The binder covers a patch of LptE, an LPS-assembly lipoprotein from Pseudomonadota, where several strands meet their connecting loops and a short stretch of helix. Nonpolar side chains lie among charged and polar ones on this surface.

Target sequence: MARRRTLFGAALTAPLFTACGFALRKPPKFAFRSIALAMPATSTLGTELRRQLEGTGSVQVITDPAQLGKAEAVLESPGDVRERVVVSVTATGEVRELTLRIRFSFRLRTADGRELLPMSEITRQIDQSYAESAALSKEQEGLMLYQNMQSDIVQQVMRRLATAHL

The starting design is a 64-residue minibinder that lays its second helix across the patch.

Starting sequence: NDDEDEEDRIMYFFLRGIRQQLQFAIQDLEEDEDGDEDELDILKQMLHFVNFMIELLEWRARQQ

Co-folded model of the target and the binder:
């Protein structure tokens, strides 16, 4: 009776300790323990990226321009560019179809300027049907589409950062 | 198009001018025995970002 309860309790805690030991033996998710984000403070993509990086619990994020040189890695970007391109119009000139696009260019370097990841650009786009009779709901849909594309870009950036080596 | 190319060309020359000014400021600060190491570090990070912007414009030109 007592031996079975003791073994059961030990069995439940052993997997947790094994998982922690296993995780400690794997390479870190990122090769760096600190990263500076050298990009516009007004970027919602940058804000989401900061939150995702902080959420890993394994990397310190530096956004203060005066402190960028203290990070092991520095991500540089001019911010994302958002485009709303009319694809088609009705016979009366009203918008019928849009392409919504985000482009995000970035590079990763060390504080002293050594390249960790080369310059690259991530583009996401999606087509949206539009109607003036539903303009309010279509504008709200567009905001959600941009947010979804932004989040996908952030996840792609996270994956690329995980490939970097000091 | 011609308008985007002209804007990129103007920005390119402007950034090269800024790079030169940063390079001079860094050199002056490195030669100063009383130079502030924190100011030097900030200038070097600014130089890295300016170089990044120049490289980005060069990269975009190659994609066309």

All structures and binding effects described here are computed predictions, not laboratory measurements. Each round changes the best design so far, called the incumbent, and is judged against it. Changes always refer to binder residues.

## Round 1: Two asparagines

What happens when Q45N and F52N enter the second helix together?

Prediction: The computed affinity falls. In the starting design, the binder's Gln45 rests against the target's Leu68 and Gly69 and hydrogen-bonds to Arg109 and the Ala111 backbone. Its Phe52 covers target residues Glu76, Ser77, Pro78, Phe106, Arg107 and Met119. Asparagine probably offers too little reach at one site and too little nonpolar surface at the other, but the variant has no reliable pose to confirm either idea.

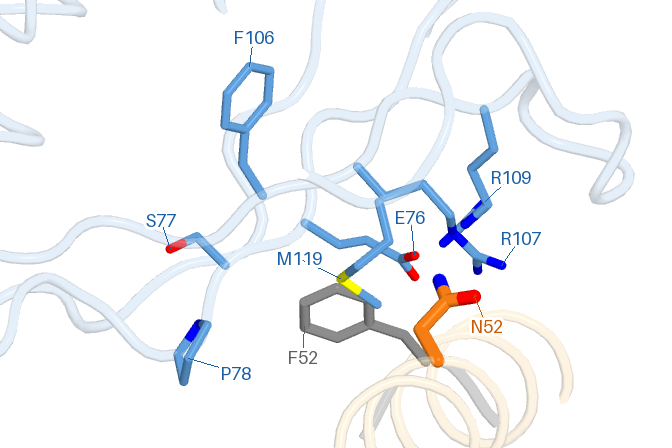
F52N overlaid on the earlier pose, with the old side chain gray, the new one orange, and target residues including Pro78, Arg107 and Met119 blue. The close-ups each come from a single predicted structure, whose polar contacts are dashed; the discussion ignores those that don't recur across predictions.

## Round 2: Arginine at 56

How does the design respond to L56R?

Prediction: It is expected to bind more weakly. The binder's Leu56 sits against the target's Pro78, Ser105 and Met119. The arginine variant cannot be placed with confidence, plausibly because this largely nonpolar spot gives a charge little in return for shedding water.

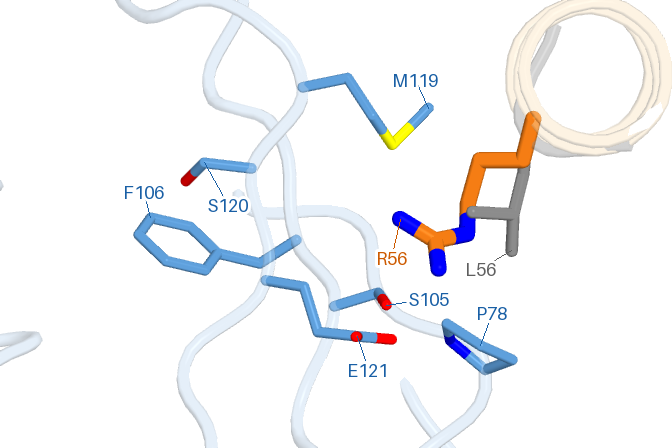
L56R laid onto the earlier pose, near target residues Pro78, Ser105 and Met119.

## Round 3: Positions 41, 45 and 48

What do D41N, Q45Y and H48T do as a group?

Prediction: Modelled affinity drops. The binder's Asp41 only grazes the target's Gly69, while its Gln45 and His48 both engage the target's Arg109. A bulky tyrosine and a short threonine may disrupt that arrangement, although their own contacts are uncertain.

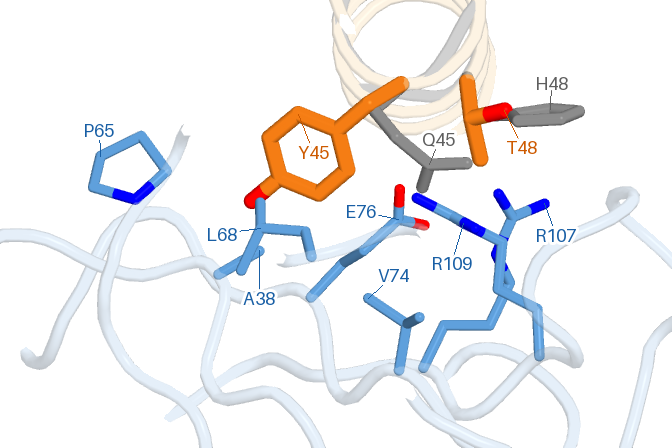
Q45Y and H48T on the earlier pose, with target residues including Leu68, Glu76 and Arg109.

## Round 4: Positions 41, 42 and 45

Where do D41E, I42L and Q45L take the design?

Prediction: Toward weaker predicted binding, so the starting design remains the incumbent. The first two changes preserve chemical character, at Asp41 and at Ile42, which touches the target's Ala66. Leucine at 45, however, cannot make glutamine's side-chain hydrogen bonds. That is a possible cause, but no dependable pose emerges and the changes cannot be separated.

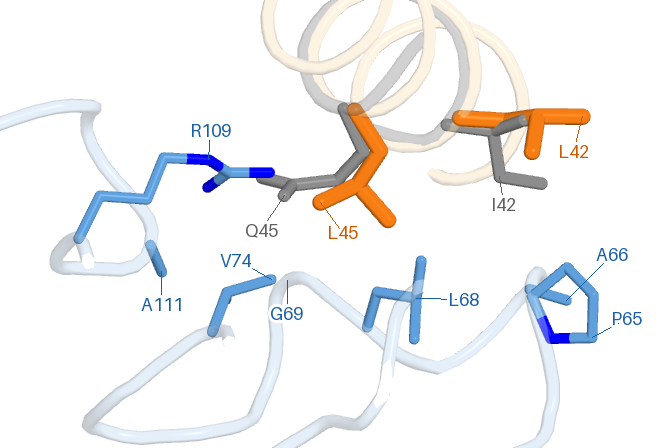
Q45L and I42L superimposed on the earlier pose, beside target residues Ala66, Leu68 and Arg109.

## Round 5: Tyrosine at 56

What is the effect of L56Y?

Prediction: The variant is modelled to bind more tightly and becomes the incumbent. Tyr56 meets the same target residues as leucine did: Pro78, Ser105 and Met119. Aromatic rings pair well with proline and methionine, so fuller packing is a reasonable explanation. The gain comes even though the binder's Phe49 loses contact with the target's Glu76.

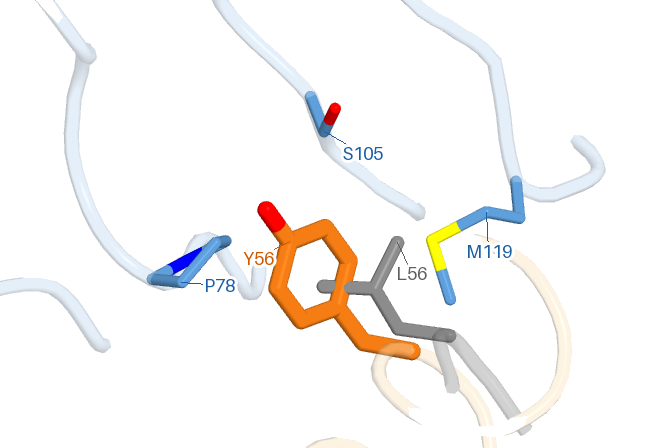
L56Y with the target's Pro78, Ser105 and Met119.

## Round 6: Positions 45 and 56

How does Q45L fare alongside Y56E?

Prediction: Computed affinity falls steeply, and the binder's placement becomes uncertain. The pair removes Gln45's hydrogen-bonding group and substitutes a negative charge for the ring lying on the target's Pro78 and Met119. Either could contribute.

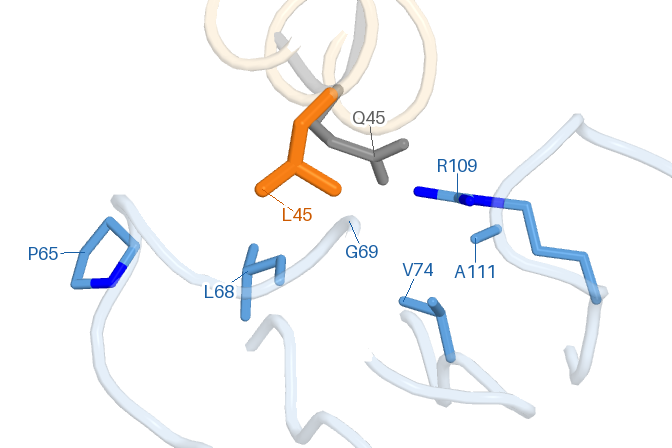
Q45L on the earlier pose, near the target's Leu68, Arg109 and Ala111.

## Round 7: Glycine at 55

What follows when E55G removes a side chain?

Prediction: Binding is expected to weaken. The binder's Glu55 forms a salt bridge with the target's Arg107, whereas glycine makes no lasting contact. The lost charge pair is a likely reason, and glycine's tendency to loosen helices may add to it.

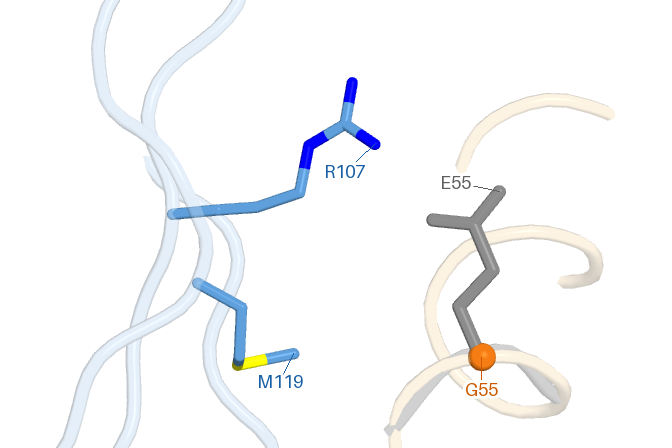
E55G beside target residues Arg107 and Met119.

## Round 8: Positions 38, 42 and 52

What comes of combining D38E, I42V and F52Q?

Prediction: A large fall in modelled affinity. The binder's Asp38 has no regular partner on the target, and valine only trims the side chain that meets the target's Ala66. Replacing the broadly packed Phe52 with polar glutamine is the chief suspect, though this round neither isolates it nor yields a trustworthy pose.

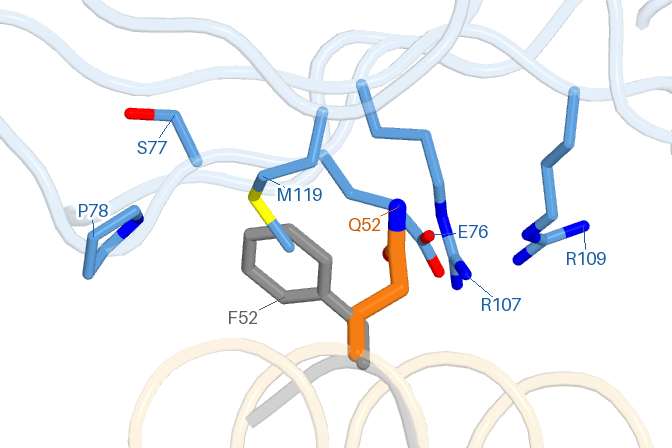
F52Q overlaid on the earlier pose, among the target's Glu76, Pro78, Arg107 and Met119.

## Round 9: Phenylalanine at 42

Does I42F make a difference?

Prediction: Expected affinity stays about level, and the incumbent keeps Ile42. The ring rests on the target's Pro65 instead of Ala66, apparently trading one modest nonpolar contact for another.

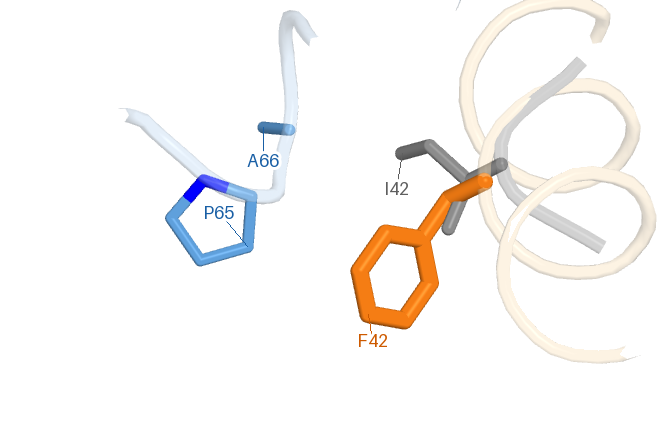
I42F with the target's Pro65 and Ala66.

## Round 10: Aspartate at 56

What does Y56D do by itself?

Prediction: The design is modelled to bind far more weakly, with no convincing pose. Aspartate is short and charged, so it probably cannot replace tyrosine's packing on the target's Pro78, Ser105 and Met119. Together with the arginine and glutamate variants, this suggests that the site disfavors charge of either sign.

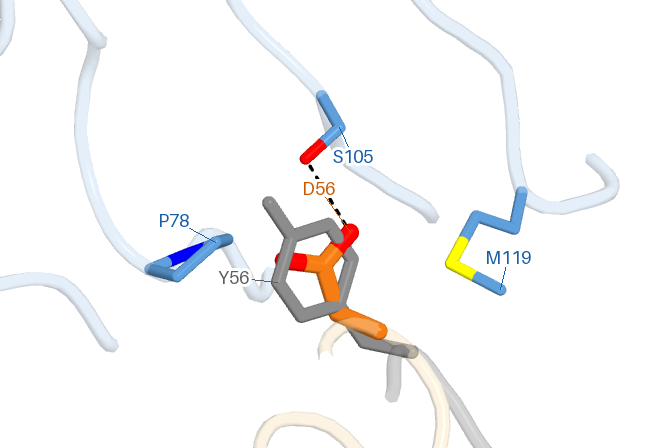
Y56D with target residues Pro78, Ser105 and Met119.

## Round 11: Phenylalanine at 59

How does the smaller ring of W59F compare?

Prediction: Computed affinity is essentially unchanged, so Trp59 stays. Tryptophan lies against the target's Met119 and Glu121, while phenylalanine keeps only Met119. New contacts elsewhere may compensate: the binder's Phe49 regains the target's Glu76, and its Glu55 reaches Met119.

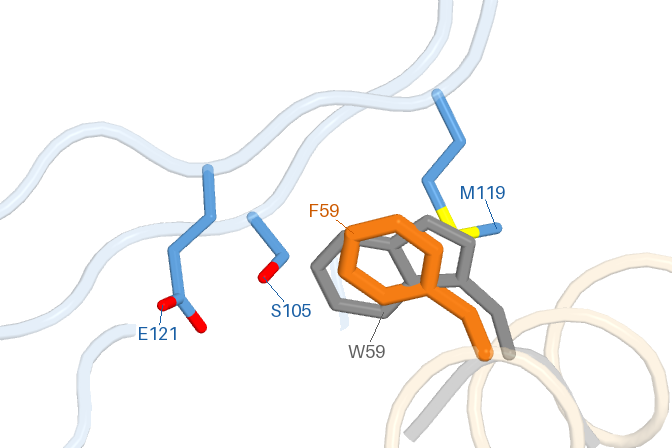
W59F near the target's Ser105, Met119 and Glu121.

## Round 12: Positions 48 and 49

What happens with the neighboring changes H48R and F49Y?

Prediction: Modelled affinity rises sharply, and both join the incumbent. Tyr49 keeps phenylalanine's contact with the target's Ala38 and adds a hydrogen bond to the target's Ser77 backbone, something a ring hydroxyl is well suited to do. Arg48 retains histidine's hydrogen bond to the target's Ala111 backbone, but packing against the target's Arg109 gives way to a close approach of like charges.

Meanwhile, the binder's Gln45 loses its hydrogen bonds to the target and its contact with Gly69. The new bond from Tyr49 may outweigh these apparent costs, but the contacts do not fully explain so large a gain, and neither change can claim it alone.

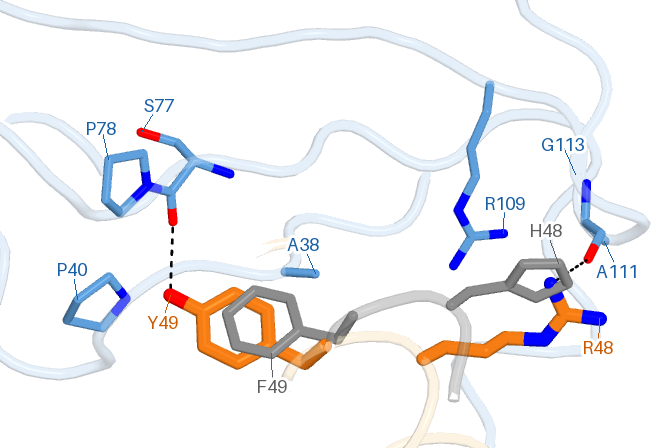
H48R and F49Y with target residues including Ala38, Ser77, Arg109 and Ala111.

## Round 13: Changes in both helices

How do F13P, Q20R and R60K affect the design?

Prediction: It is expected to bind more tightly, and all three are carried forward. Positions 13 and 20, in the binder's first helix, make no sustained target contact before or after. In the second helix, Arg60 sits near the target's Arg103, while Lys60, though also positive, does not stay close. Reduced repulsion may help, but so might an indirect effect, since proline can reshape a helix.

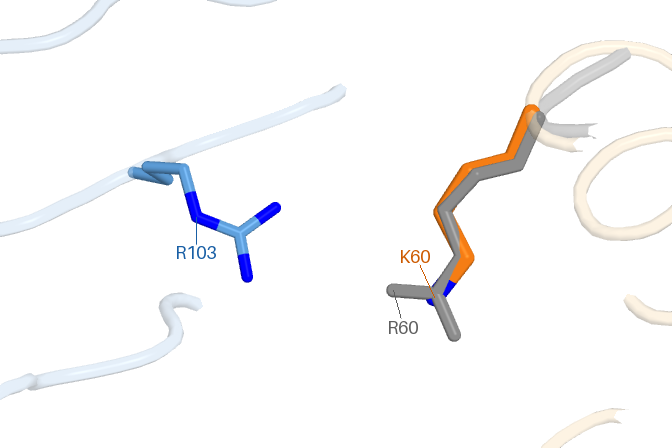
R60K and the target's Arg103.

## Round 14: Positions 11 and 59

What if M11L accompanies W59F?

Prediction: Computed affinity drops a long way. Neither methionine nor leucine at 11 holds a target contact, and Phe59 meets the target's Met119 and Ser120 just as Trp59 now does. Farther along, the binder's Ile42 and Gln45 lose the target's Ala66 and Leu68, respectively. Since W59F alone is neutral in round 11, M11L may be altering how the helices sit together. The incumbent has changed since then, however, so W59F is not cleared.

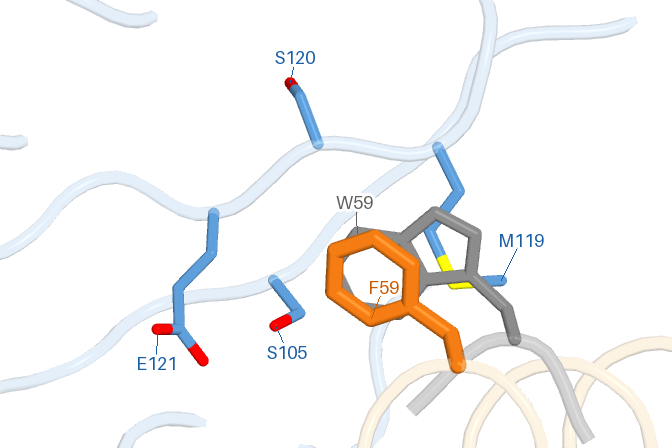
W59F beside target residues Met119, Ser120 and Glu121.

## Round 15: Glutamine at 52

What does F52Q do on its own?

Prediction: Much weaker binding is expected. The incumbent's Phe52 spans the target's Glu76, Ser77, Pro78, Arg107 and Met119, and with glutamine there the binder has no well-defined position. A flexible amide seems a poor substitute for a flat nonpolar ring. This change alone could account for the loss in round 8.

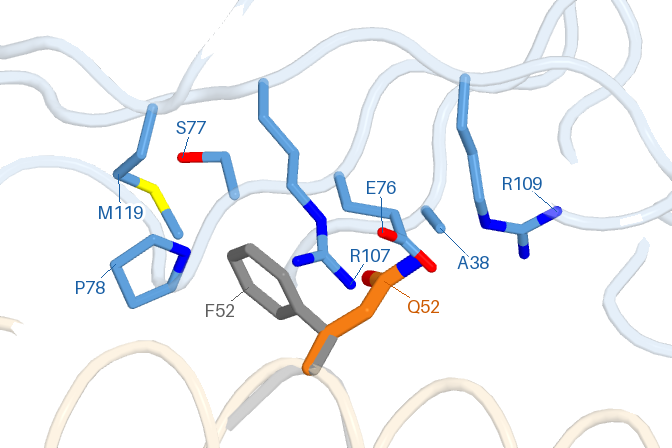
F52Q laid onto the earlier pose, with the target's Ser77, Pro78, Arg107 and Met119.

## Round 16: Positions 11, 49 and 59

How do M11L, Y49F and W59F perform together?

Prediction: Modelled affinity falls heavily. Without the hydroxyl, Phe49 loses the hydrogen bond to the target's Ser77 and only brushes that residue and Ala38. Phe59 keeps tryptophan's partners, while the binder's Gln45 leaves the target's Leu68. This fits a useful role for Tyr49, but the other two changes already produce a large loss in round 14, so the hydroxyl's share is unknown.

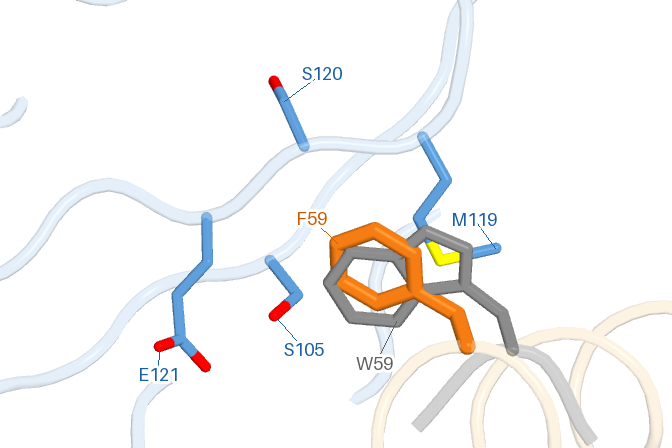
W59F with the target's Ser105, Met119 and Ser120.

## Round 17: Positions 48, 49 and 52

What results from R48N, Y49I and F52A?

Prediction: The variant is computed to bind far more weakly. It gives up the arginine and tyrosine that bond to the target's backbone at Ala111 and Ser77, and shrinks the Phe52 side chain to a methyl group. No reliable pose is found, perhaps because so much of the binding face is removed at once.

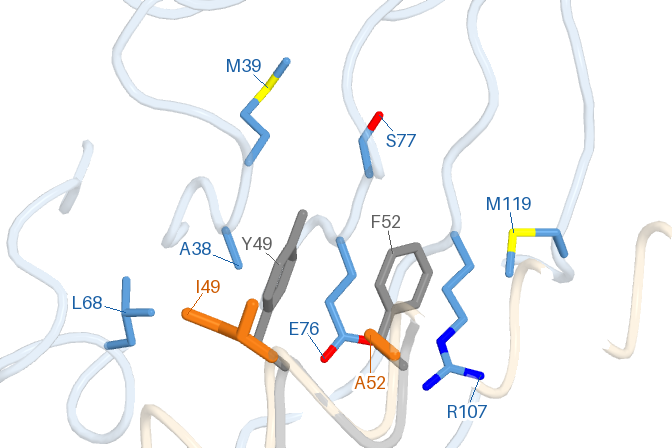
F52A and Y49I on the earlier pose, near target residues Ala38, Ser77 and Arg107.

## Round 18: Positions 52 and 59

Where does affinity go with F52H and W59I?

Prediction: It is expected to fall sharply. Histidine keeps a ring at the position facing the target's Pro78, but a smaller, more polar one. Isoleucine lacks the flat face that Trp59 presents to the target's Met119 and Ser120. Both could impair packing, though the pose is too uncertain to tell.

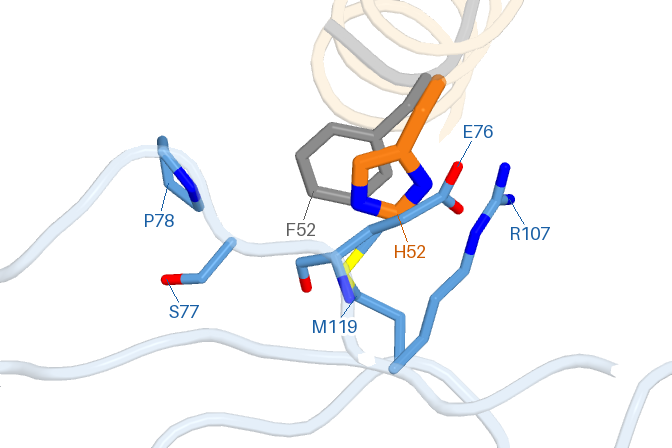
F52H overlaid on the earlier pose, beside the target's Glu76, Pro78 and Met119.

## The resulting design

The best design overall is the incumbent from round 13, carrying F13P, Q20R, H48R, F49Y, L56Y and R60K. It is predicted to bind far more tightly than the starting design, and its interface is modelled with confidence.

Final sequence: NDDEDEEDRIMYPFLRGIRRQLQFAIQDLEEDEDGDEDELDILKQMLRYVNFMIEYLEWKARQQ

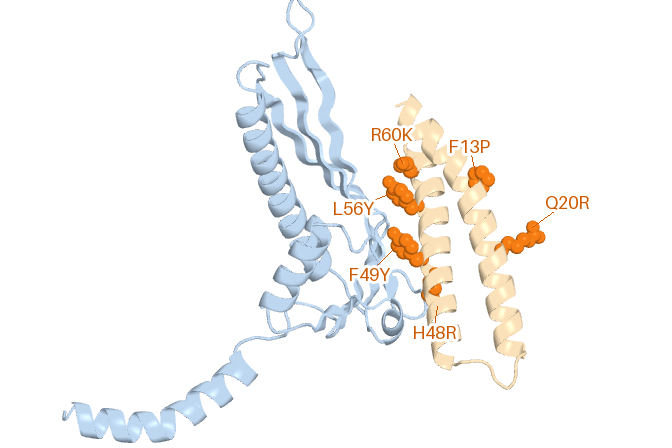
The whole final complex, with the target pale blue, the binder pale orange, and side chains that differ from the start as orange spheres.

## What LptE wants from a binder

The predictions favor a helix that lays aromatic side chains over the target's Pro78 and Met119. The clearest evidence is at binder positions 52 and 56. Every variant lacking Phe52 does worse, and at 56 tyrosine outperforms leucine, which outperforms arginine. The binder's Met53 and Trp59 extend this nonpolar face, with phenylalanine tolerated at 59 in the one setting where it is tried alone.

Around that center, the favored design makes specific polar contacts. Its Glu55 pairs with the target's Arg107, and its Tyr49 and Arg48, beneficial as a pair, hydrogen-bond to the target's backbone at Ser77 and Ala111. Its Glu4 also forms a salt bridge with the target's Arg103 while lying near the like-charged Glu83, an arrangement no round tests. Lysine may suit binder position 60 better than arginine, though that change is never isolated, and position 42 accepts either isoleucine or phenylalanine.

The predictions argue against charge at 56, small or polar residues at 52, and glycine at 55. They also suggest caution with Gln45 and Met11, whose replacements appear only in combinations with lower predicted affinity, even though Met11 has no persistent contact with the target.